Binder design against a bacterial SnoaL-like domain protein

The target is a SnoaL-like domain protein from bacteria. Its binding site combines a helix, neighboring strands and several loops.

Target sequence: MTERYGNADQLRSIDKIRDDHVMALNSGDADAWVAQFADDGVQMPPNAPENVGKTQIGQWSAGFLSTFKVQFELDVDEVRVIGDWAFERGDYVIGLNPVAGGPSMGERGKYITIYHYGDRNGWRIARDIWNSNNPLSA

Starting design, a 94-residue minibinder: AKGVARAMVKQFMKSGKSVEEIIKELKENYGEIVDNASQGRSEEEIKEAKENLDKLLELHKKLLESGKFDEKLLDEADEAWARLVKFNFGIDMS

The two are predicted to dock like this:
Amino acid sequence: MTERYGNADQLRSIDKIRDDHVMALNSGDADAWVAQFADDGVQMPPNAPENVGKTQIGQWSAGFLSTFKVQFELDVDEVRVIGDWAFERGDYVIGLNPVAGGPSMGERGKYITIYHYGDRNGWRIARDIWNSNNPLSA
Amino acid sequence: AKGVARAMVKQFMKSGKSVEEIIKELKENYGEIVDNASQGRSEEEIKEAKENLDKLLELHKKLLESGKFDEKLLDEADEAWARLVKFNFGIDMS
Repeated sequence: MTERYGNADQLRSIDKIRDDHVMALNSGDADAWVAQFADDGVQMPPNAPENVGKTQIGQWSAGFLSTFKVQFELDVDEVRVIGDWAFERGDYVIGLNPVAGGPSMGERGKYITIYHYGDRNGWRIARDIWNSNNPLSA
Repeated sequence: AKGVARAMVKQFMKSGKSVEEIIKELKENYGEIVDNASQGRSEEEIKEAKENLDKLLELHKKLLESGKFDEKLLDEADEAWARLVKFNFGIDMS
């Protein structure tokens, strides 16, 4: 059961950002992926440096989608709106097919997304962090 | 994560491009990606990543020029690919 706290309009706007983010990944659209972030957004991939601002997020995202074809799903556990901020946590399943060739890969993991409401663009992703459920390699 | 280099070499052989064109395109594409992933890394990590990219390019060049699927070269190239993907995206392909 997804726990949701916020008024209906706020939650609907956040749902749309999430859905557009998922669609961008599944369609290989790096520009659409980056568009979901706030201008000062921070993307925090596992085992790699963080990406600060749309330029760094865009370079990482374009590189990632040029390397892998992606199948991506989320299962949202909790969304909570507090003023102009919201946080969301859940689980993800991702499939990765190297475009260069070779075997398919995949994992299940968990994430937190922090959203911020801005005057110009409304709700956008302010912080995005995730990591795999897989044990570390020996 | 084995098999990436073999798949790439097969794809490149079907492309009709010269070995020189293929290596140039790989270097340009992954050179930019490595440069982006180098932000926030130590000088030693960046040096190792660039050396690994050079090794990856040389291994693919040898495989393409020979036209043979030398298993030792393929294994080394797979290791270089795994290091590249881990440096760029934090993903363990092993």

Every structure and binding outcome here is computed, and none is measured. Each variant is compared with the parent, the best design so far. Residues belong to the binder unless marked as the target's.

1. Problem: Assess whether alanine 37 to isoleucine (helix 2) with lysine 86 to leucine (helix 4) damages binding. Solution: It does; predicted binding suffers greatly. In the parent, Ala37 grazes target Pro49 and Lys86 has no lasting contact. The variant has no reliable pose, and those sparse contacts do not explain why.

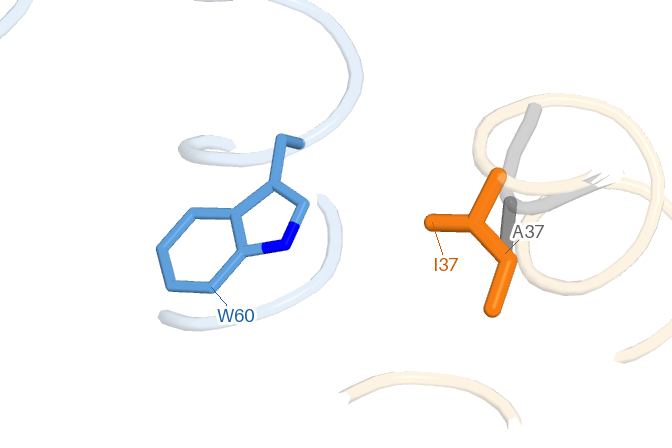
Alanine 37 to isoleucine near target Trp60, overlaid on the parent's pose, with the old side chain gray, the new one orange and target residues blue. Only one of the repeated predictions is pictured each time, with dashes for its possible hydrogen bonds; the description keeps to bonds found in a majority of the models.

2. Problem: Should alanine 7 to phenylalanine (helix 1) with phenylalanine 89 to isoleucine (helix 4) bind worse than the parent? Solution: Yes, it is predicted to bind far worse. Ala7 rests against target Gly101, and Phe89 against target Trp60, Gly63, Phe64 and Thr67. No dependable pose emerges; crowding at 7 or losing the ring at 89 could be responsible.

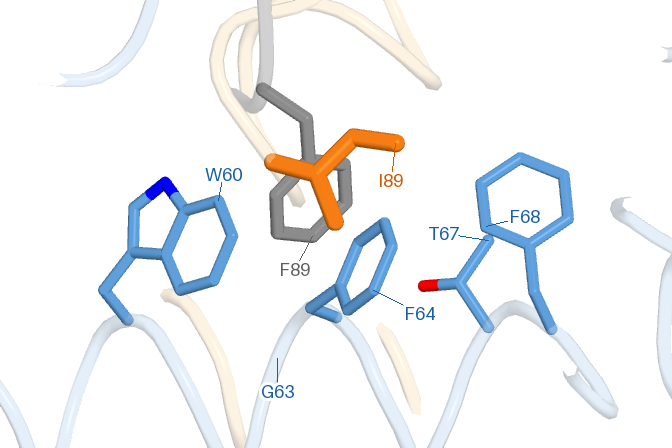
Phenylalanine 89 to isoleucine, with target Trp60, Gly63, Phe64, Thr67 and Phe68.

3. Problem: Predict the consequence of glutamine 11 to arginine (helix 1) with glutamine 39 to methionine (loop). Solution: Probably much stronger engagement. Gln11 has no stable contact, whereas the longer Arg11 hydrogen-bonds to the backbone of target Val99 and lies against target Ala100. Met39 gives up hydrogen bonds to target Gln56 and Gln59 but still packs against the former. Arg41 also gains contact with target Ala48, and Ser94 a hydrogen bond to target Ser137. Either swap may drive the gain, and both carry forward.

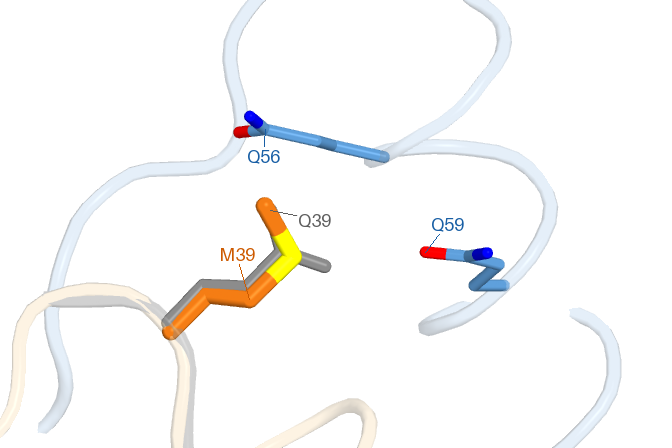
Glutamine 39 to methionine, with target Gln56 and Gln59.

4. Problem: Assess whether lysine 2 to phenylalanine (loop) with valine 85 to proline (helix 4) damages binding. Solution: It does; modelled binding falls sharply. Lys2 only brushes target Pro103, while Val85 leans on target Phe68. The variant's placement is uncertain. Proline lacks the backbone hydrogen a helix needs, making it a plausible but unisolated cause.

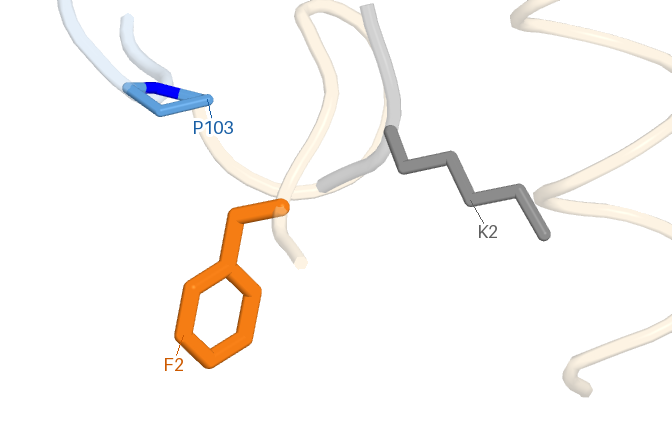
Lysine 2 to phenylalanine near target Pro103, overlaid on the parent's pose.

5. Problem: Should the methionine 93 to leucine variant, altered in the terminal loop, bind worse than the parent? Solution: Yes, far worse in the prediction. Met93 packs against target Met105, and with leucine no trustworthy pose is found. Both side chains are hydrophobic, so this contact hardly explains the drop.

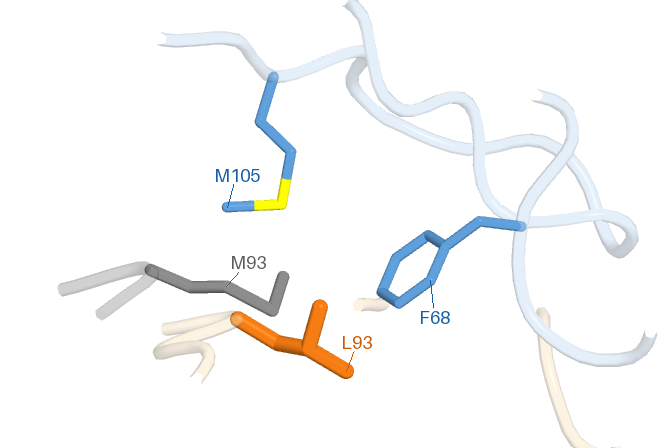
Methionine 93 to leucine, with target Phe68 and Met105.

6. Problem: Predict the consequence of isoleucine 33 to leucine (helix 2) with glycine 90 to alanine (loop). Solution: Probably much weaker engagement. Ile33 sits against target Gly63, and the Gly90 backbone hydrogen-bonds to target Asn47. The variant cannot be placed reliably. Alanine may restrict a turn that glycine allows, though the reshaped side chain at 33 could also matter.

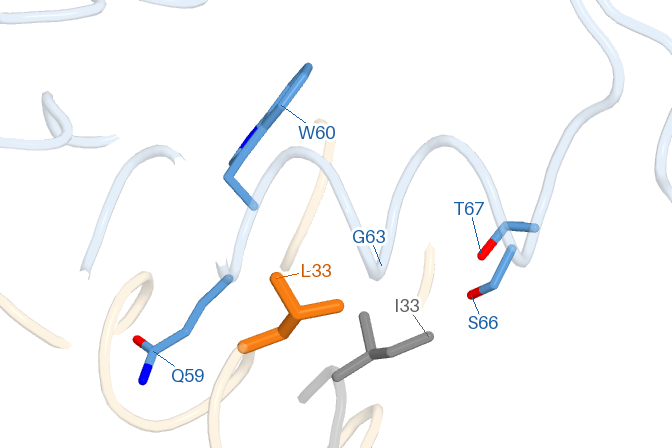
Isoleucine 33 to leucine, with target Gln59, Trp60, Gly63, Ser66 and Thr67.

7. Problem: Assess whether asparagine 36 to glutamine (helix 2) with phenylalanine 89 to tyrosine damages binding. Solution: It does; expected binding drops steeply. Asn36 touches target Gln59, and Phe89 nestles among target Trp60, Gly63, Phe64, Thr67 and Phe68. No convincing pose remains. Tyrosine's hydroxyl may fit this largely nonpolar patch poorly, but its effect is not isolated.

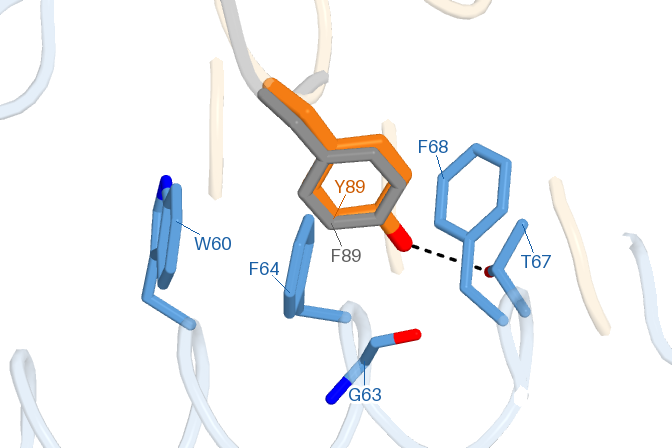
Phenylalanine 89 to tyrosine, with target Trp60, Gly63, Phe64, Thr67 and Phe68.

8. Problem: Should the asparagine 29 to histidine variant (helix 2) bind worse than the parent? Solution: No, it is predicted to bind far better. Both side chains merely skim target Ser66, so direct contact does not explain the gain. Elsewhere, Arg41 gains a hydrogen bond to the backbone of target Asn47 and Phe89 loses contact with target Phe68, suggesting a subtle reseating. His29 carries forward.

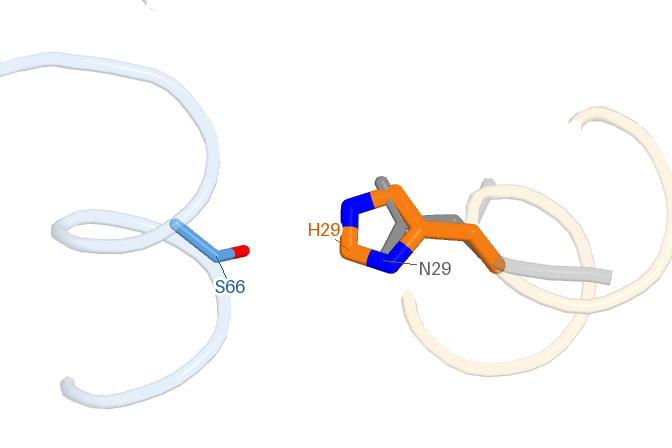
Asparagine 29 to histidine beside target Ser66.

9. Problem: Predict the consequence of methionine 8 to aspartate (helix 1) with phenylalanine 89 to isoleucine. Solution: Probably much weaker engagement. Asp8 keeps methionine's contact with target Ala100 but puts a charge beside it. Ile89 packs against target Trp60, Phe64 and Phe68, leaving target Gly63 and Thr67. A backbone hydrogen bond to target Trp60 shifts from Asn88 to Ile89. The charge or the reduced coverage of the target helix may be costly.

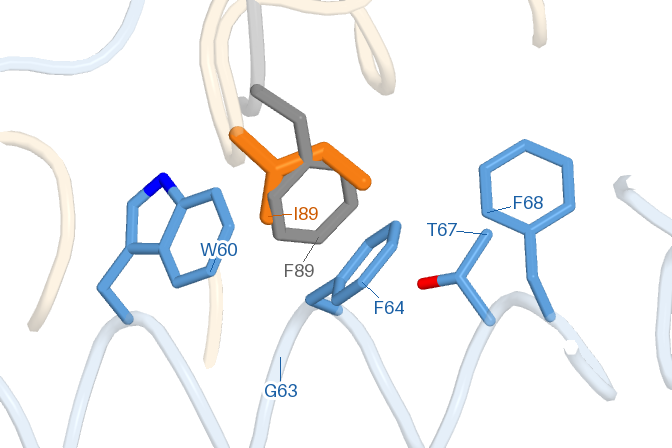
Phenylalanine 89 to isoleucine amid target Trp60, Gly63, Phe64, Thr67 and Phe68.

10. Problem: Assess whether methionine 8 to tyrosine with phenylalanine 89 to asparagine damages binding. Solution: It does; computed binding suffers heavily. Tyr8 adds contact with target Pro98 and a hydrogen bond to the backbone of target Thr67. Asn89 hydrogen-bonds to the backbone of target Trp60 but no longer covers target Gly63 or Thr67. Arg41 loses target Asn47 and Ala48, and Asn88 its bond to target Trp60. The new polar contacts apparently cannot offset these losses.

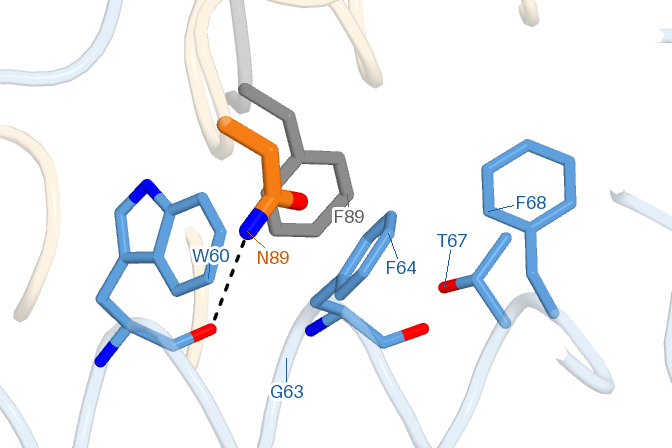
Phenylalanine 89 to asparagine, with target Trp60, Gly63, Phe64, Thr67 and Phe68.

11. Problem: Should methionine 39 to histidine with methionine 93 to leucine bind worse than the parent? Solution: No, it is expected to bind better. His39 keeps the contact with target Gln56, and its polar ring packs against and hydrogen-bonds to target Asn51. Leu93 retains target Met105, which Trp81 now also touches. Since Leu93 alone fares badly in variant 5, its effect seems to depend on context. His39 is a plausible, unproven source of the gain. Both swaps carry forward.

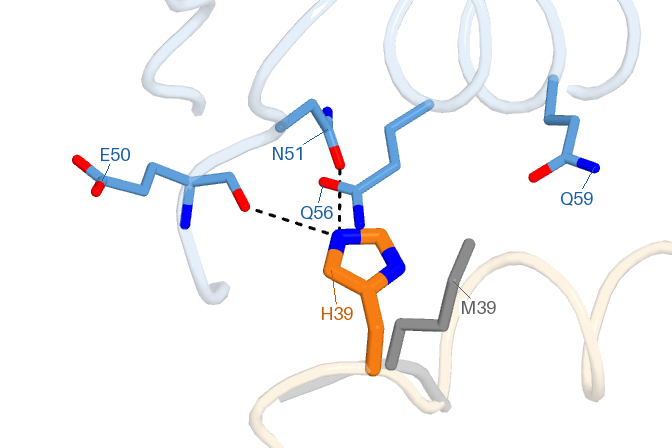
Methionine 39 to histidine, with target Glu50, Asn51, Gln56 and Gln59.

12. Problem: Predict the consequence of arginine 41 to leucine (loop) with phenylalanine 89 to tyrosine. Solution: Probably much weaker engagement. Arg41 hydrogen-bonds to the backbone of target Asn47 and lies along target Ala48 and Pro49. Leucine's side chain cannot form that bond, and tyrosine again brings a hydroxyl to the aromatic patch. Without a credible pose, neither can be singled out.

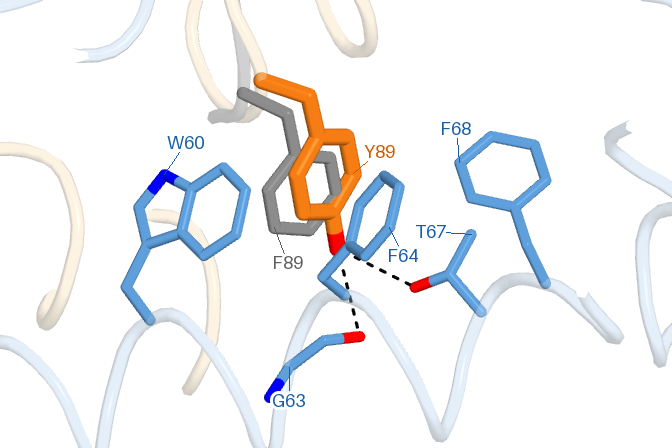
Phenylalanine 89 to tyrosine amid target Trp60, Gly63, Phe64, Thr67 and Phe68.

13. Problem: Assess whether methionine 13 to arginine (helix 1) with histidine 29 to glutamine damages binding. Solution: It doesn't; predicted binding is about the same. Neither residue at 13 holds a target contact, and Gln29 grazes target Ser66 as His29 does. Histidine thus seems replaceable here, but the parent stays.

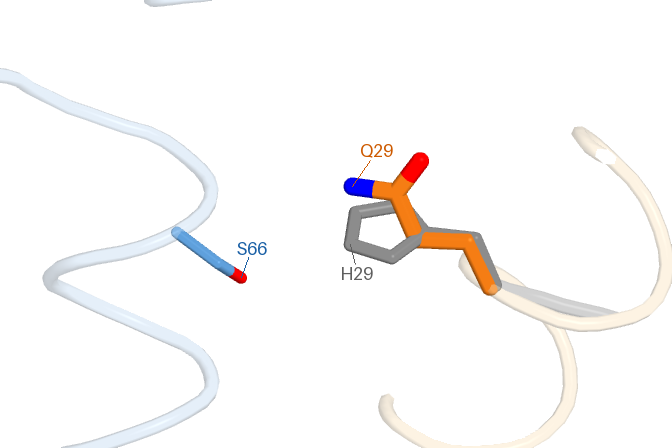
Histidine 29 to glutamine beside target Ser66.

14. Problem: Should tyrosine 30 to asparagine (helix 2) with glycine 90 to alanine bind worse than the parent? Solution: Yes, far worse as modelled. The binder adopts a different pose. Where Tyr30 brushes target Ala100, Asn30 hydrogen-bonds to target Gln59, while Ala90 loses glycine's backbone bond to target Asn47. Either swap might unseat the binder.

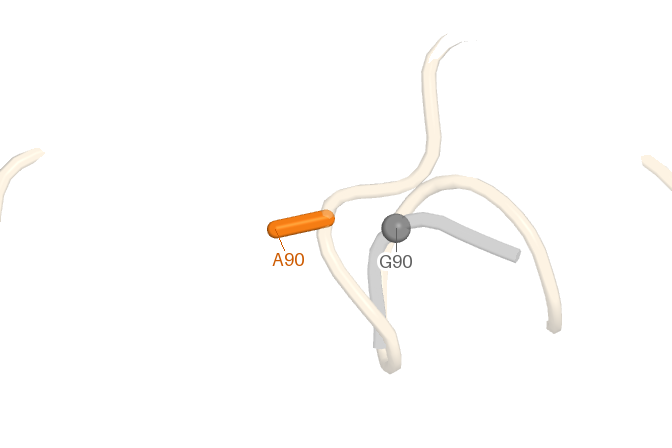
Glycine 90 to alanine, with the parent overlaid on the variant's pose and no target residue near enough to draw.

15. Problem: Predict the consequence of valine 85 to histidine with aspartate 92 to glutamine (loop). Solution: Probably much weaker engagement. His85 still meets target Phe68, but Trp81 loses target Phe68 and Pro98, and Val4 also loses the latter. Asp92 hydrogen-bonds to the side chain and backbone of target Ser137, which Gln92 only skims. New hydrogen bonds from His29 and His39, to target Ser66 and Gln56 respectively, seem insufficient compensation.

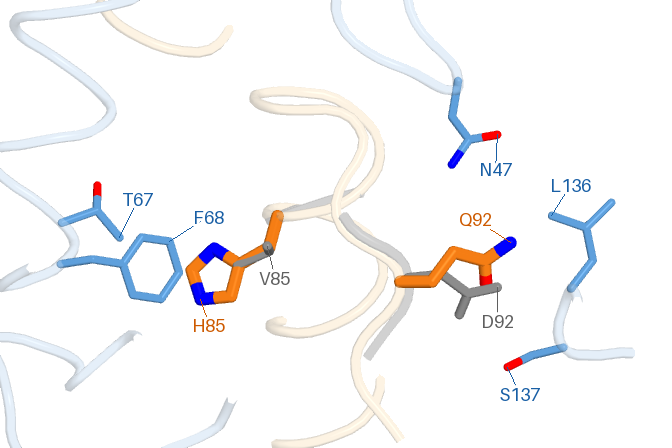
Aspartate 92 to glutamine and valine 85 to histidine, with target Asn47, Thr67, Phe68, Leu136 and Ser137.

16. Problem: Assess whether lysine 86 to tyrosine with phenylalanine 89 to methionine damages binding. Solution: It does; predicted binding declines severely. Lys86 lightly touches target Asn47, while Phe89 covers the patch around target Trp60 and Phe64. No pose is well supported. Flexible methionine may be a poor substitute for a flat ring, though Tyr86 could contribute.

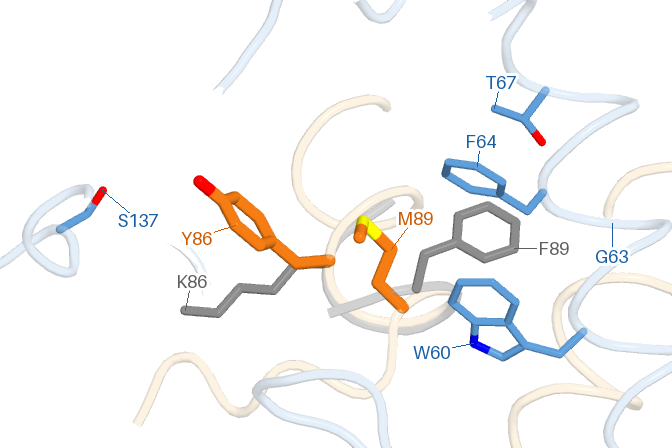
Phenylalanine 89 to methionine and lysine 86 to tyrosine, overlaid on the parent's pose, with target Trp60, Gly63, Phe64, Thr67 and Ser137.

The best design is variant 11, carrying Arg11, His29, His39 and Leu93. It has a confidently modelled interface and is predicted to bind far better than the start.

Final sequence: AKGVARAMVKRFMKSGKSVEEIIKELKEHYGEIVDNASHGRSEEEIKEAKENLDKLLELHKKLLESGKFDEKLLDEADEAWARLVKFNFGIDLS

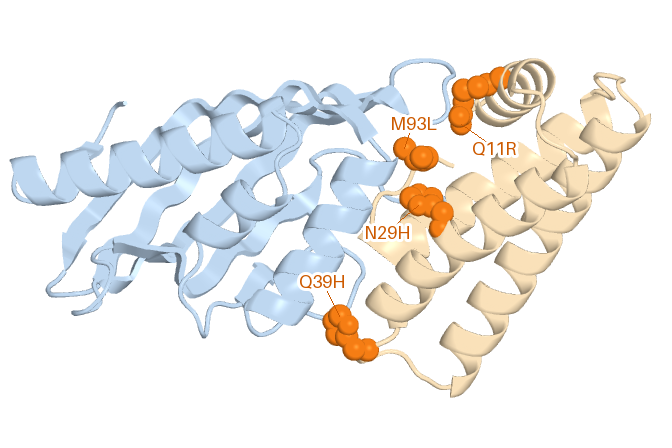
The final complex, with the target pale blue, the binder pale orange and side chains that differ from the start as orange spheres.

The predictions favor a hydrophobic center with polar edges. Phe89 covers target Trp60, Gly63, Phe64 and Thr67, while Trp81, Val85, Ile91 and Leu93 extend the nonpolar surface across target Phe68, Leu96, Pro98 and Met105. Around it, Arg11 reaches the target backbone, now at Ala100, and His39 hydrogen-bonds to target Asn51. Arg41 and Gly90 hold target Asn47, and Asp92 and Ser94 hold target Ser137. At 29, histidine outperforms asparagine for unclear reasons, and glutamine appears comparable.

The predictions disfavor replacing Phe89 or Gly90, putting proline or histidine at 85, and giving up the hydrogen-bonding side chains of Arg41 and Asp92. Each of these warnings rests on paired swaps, though the pattern at 89 recurs with several different partners. Leucine at 93 is supported only alongside His29 and His39.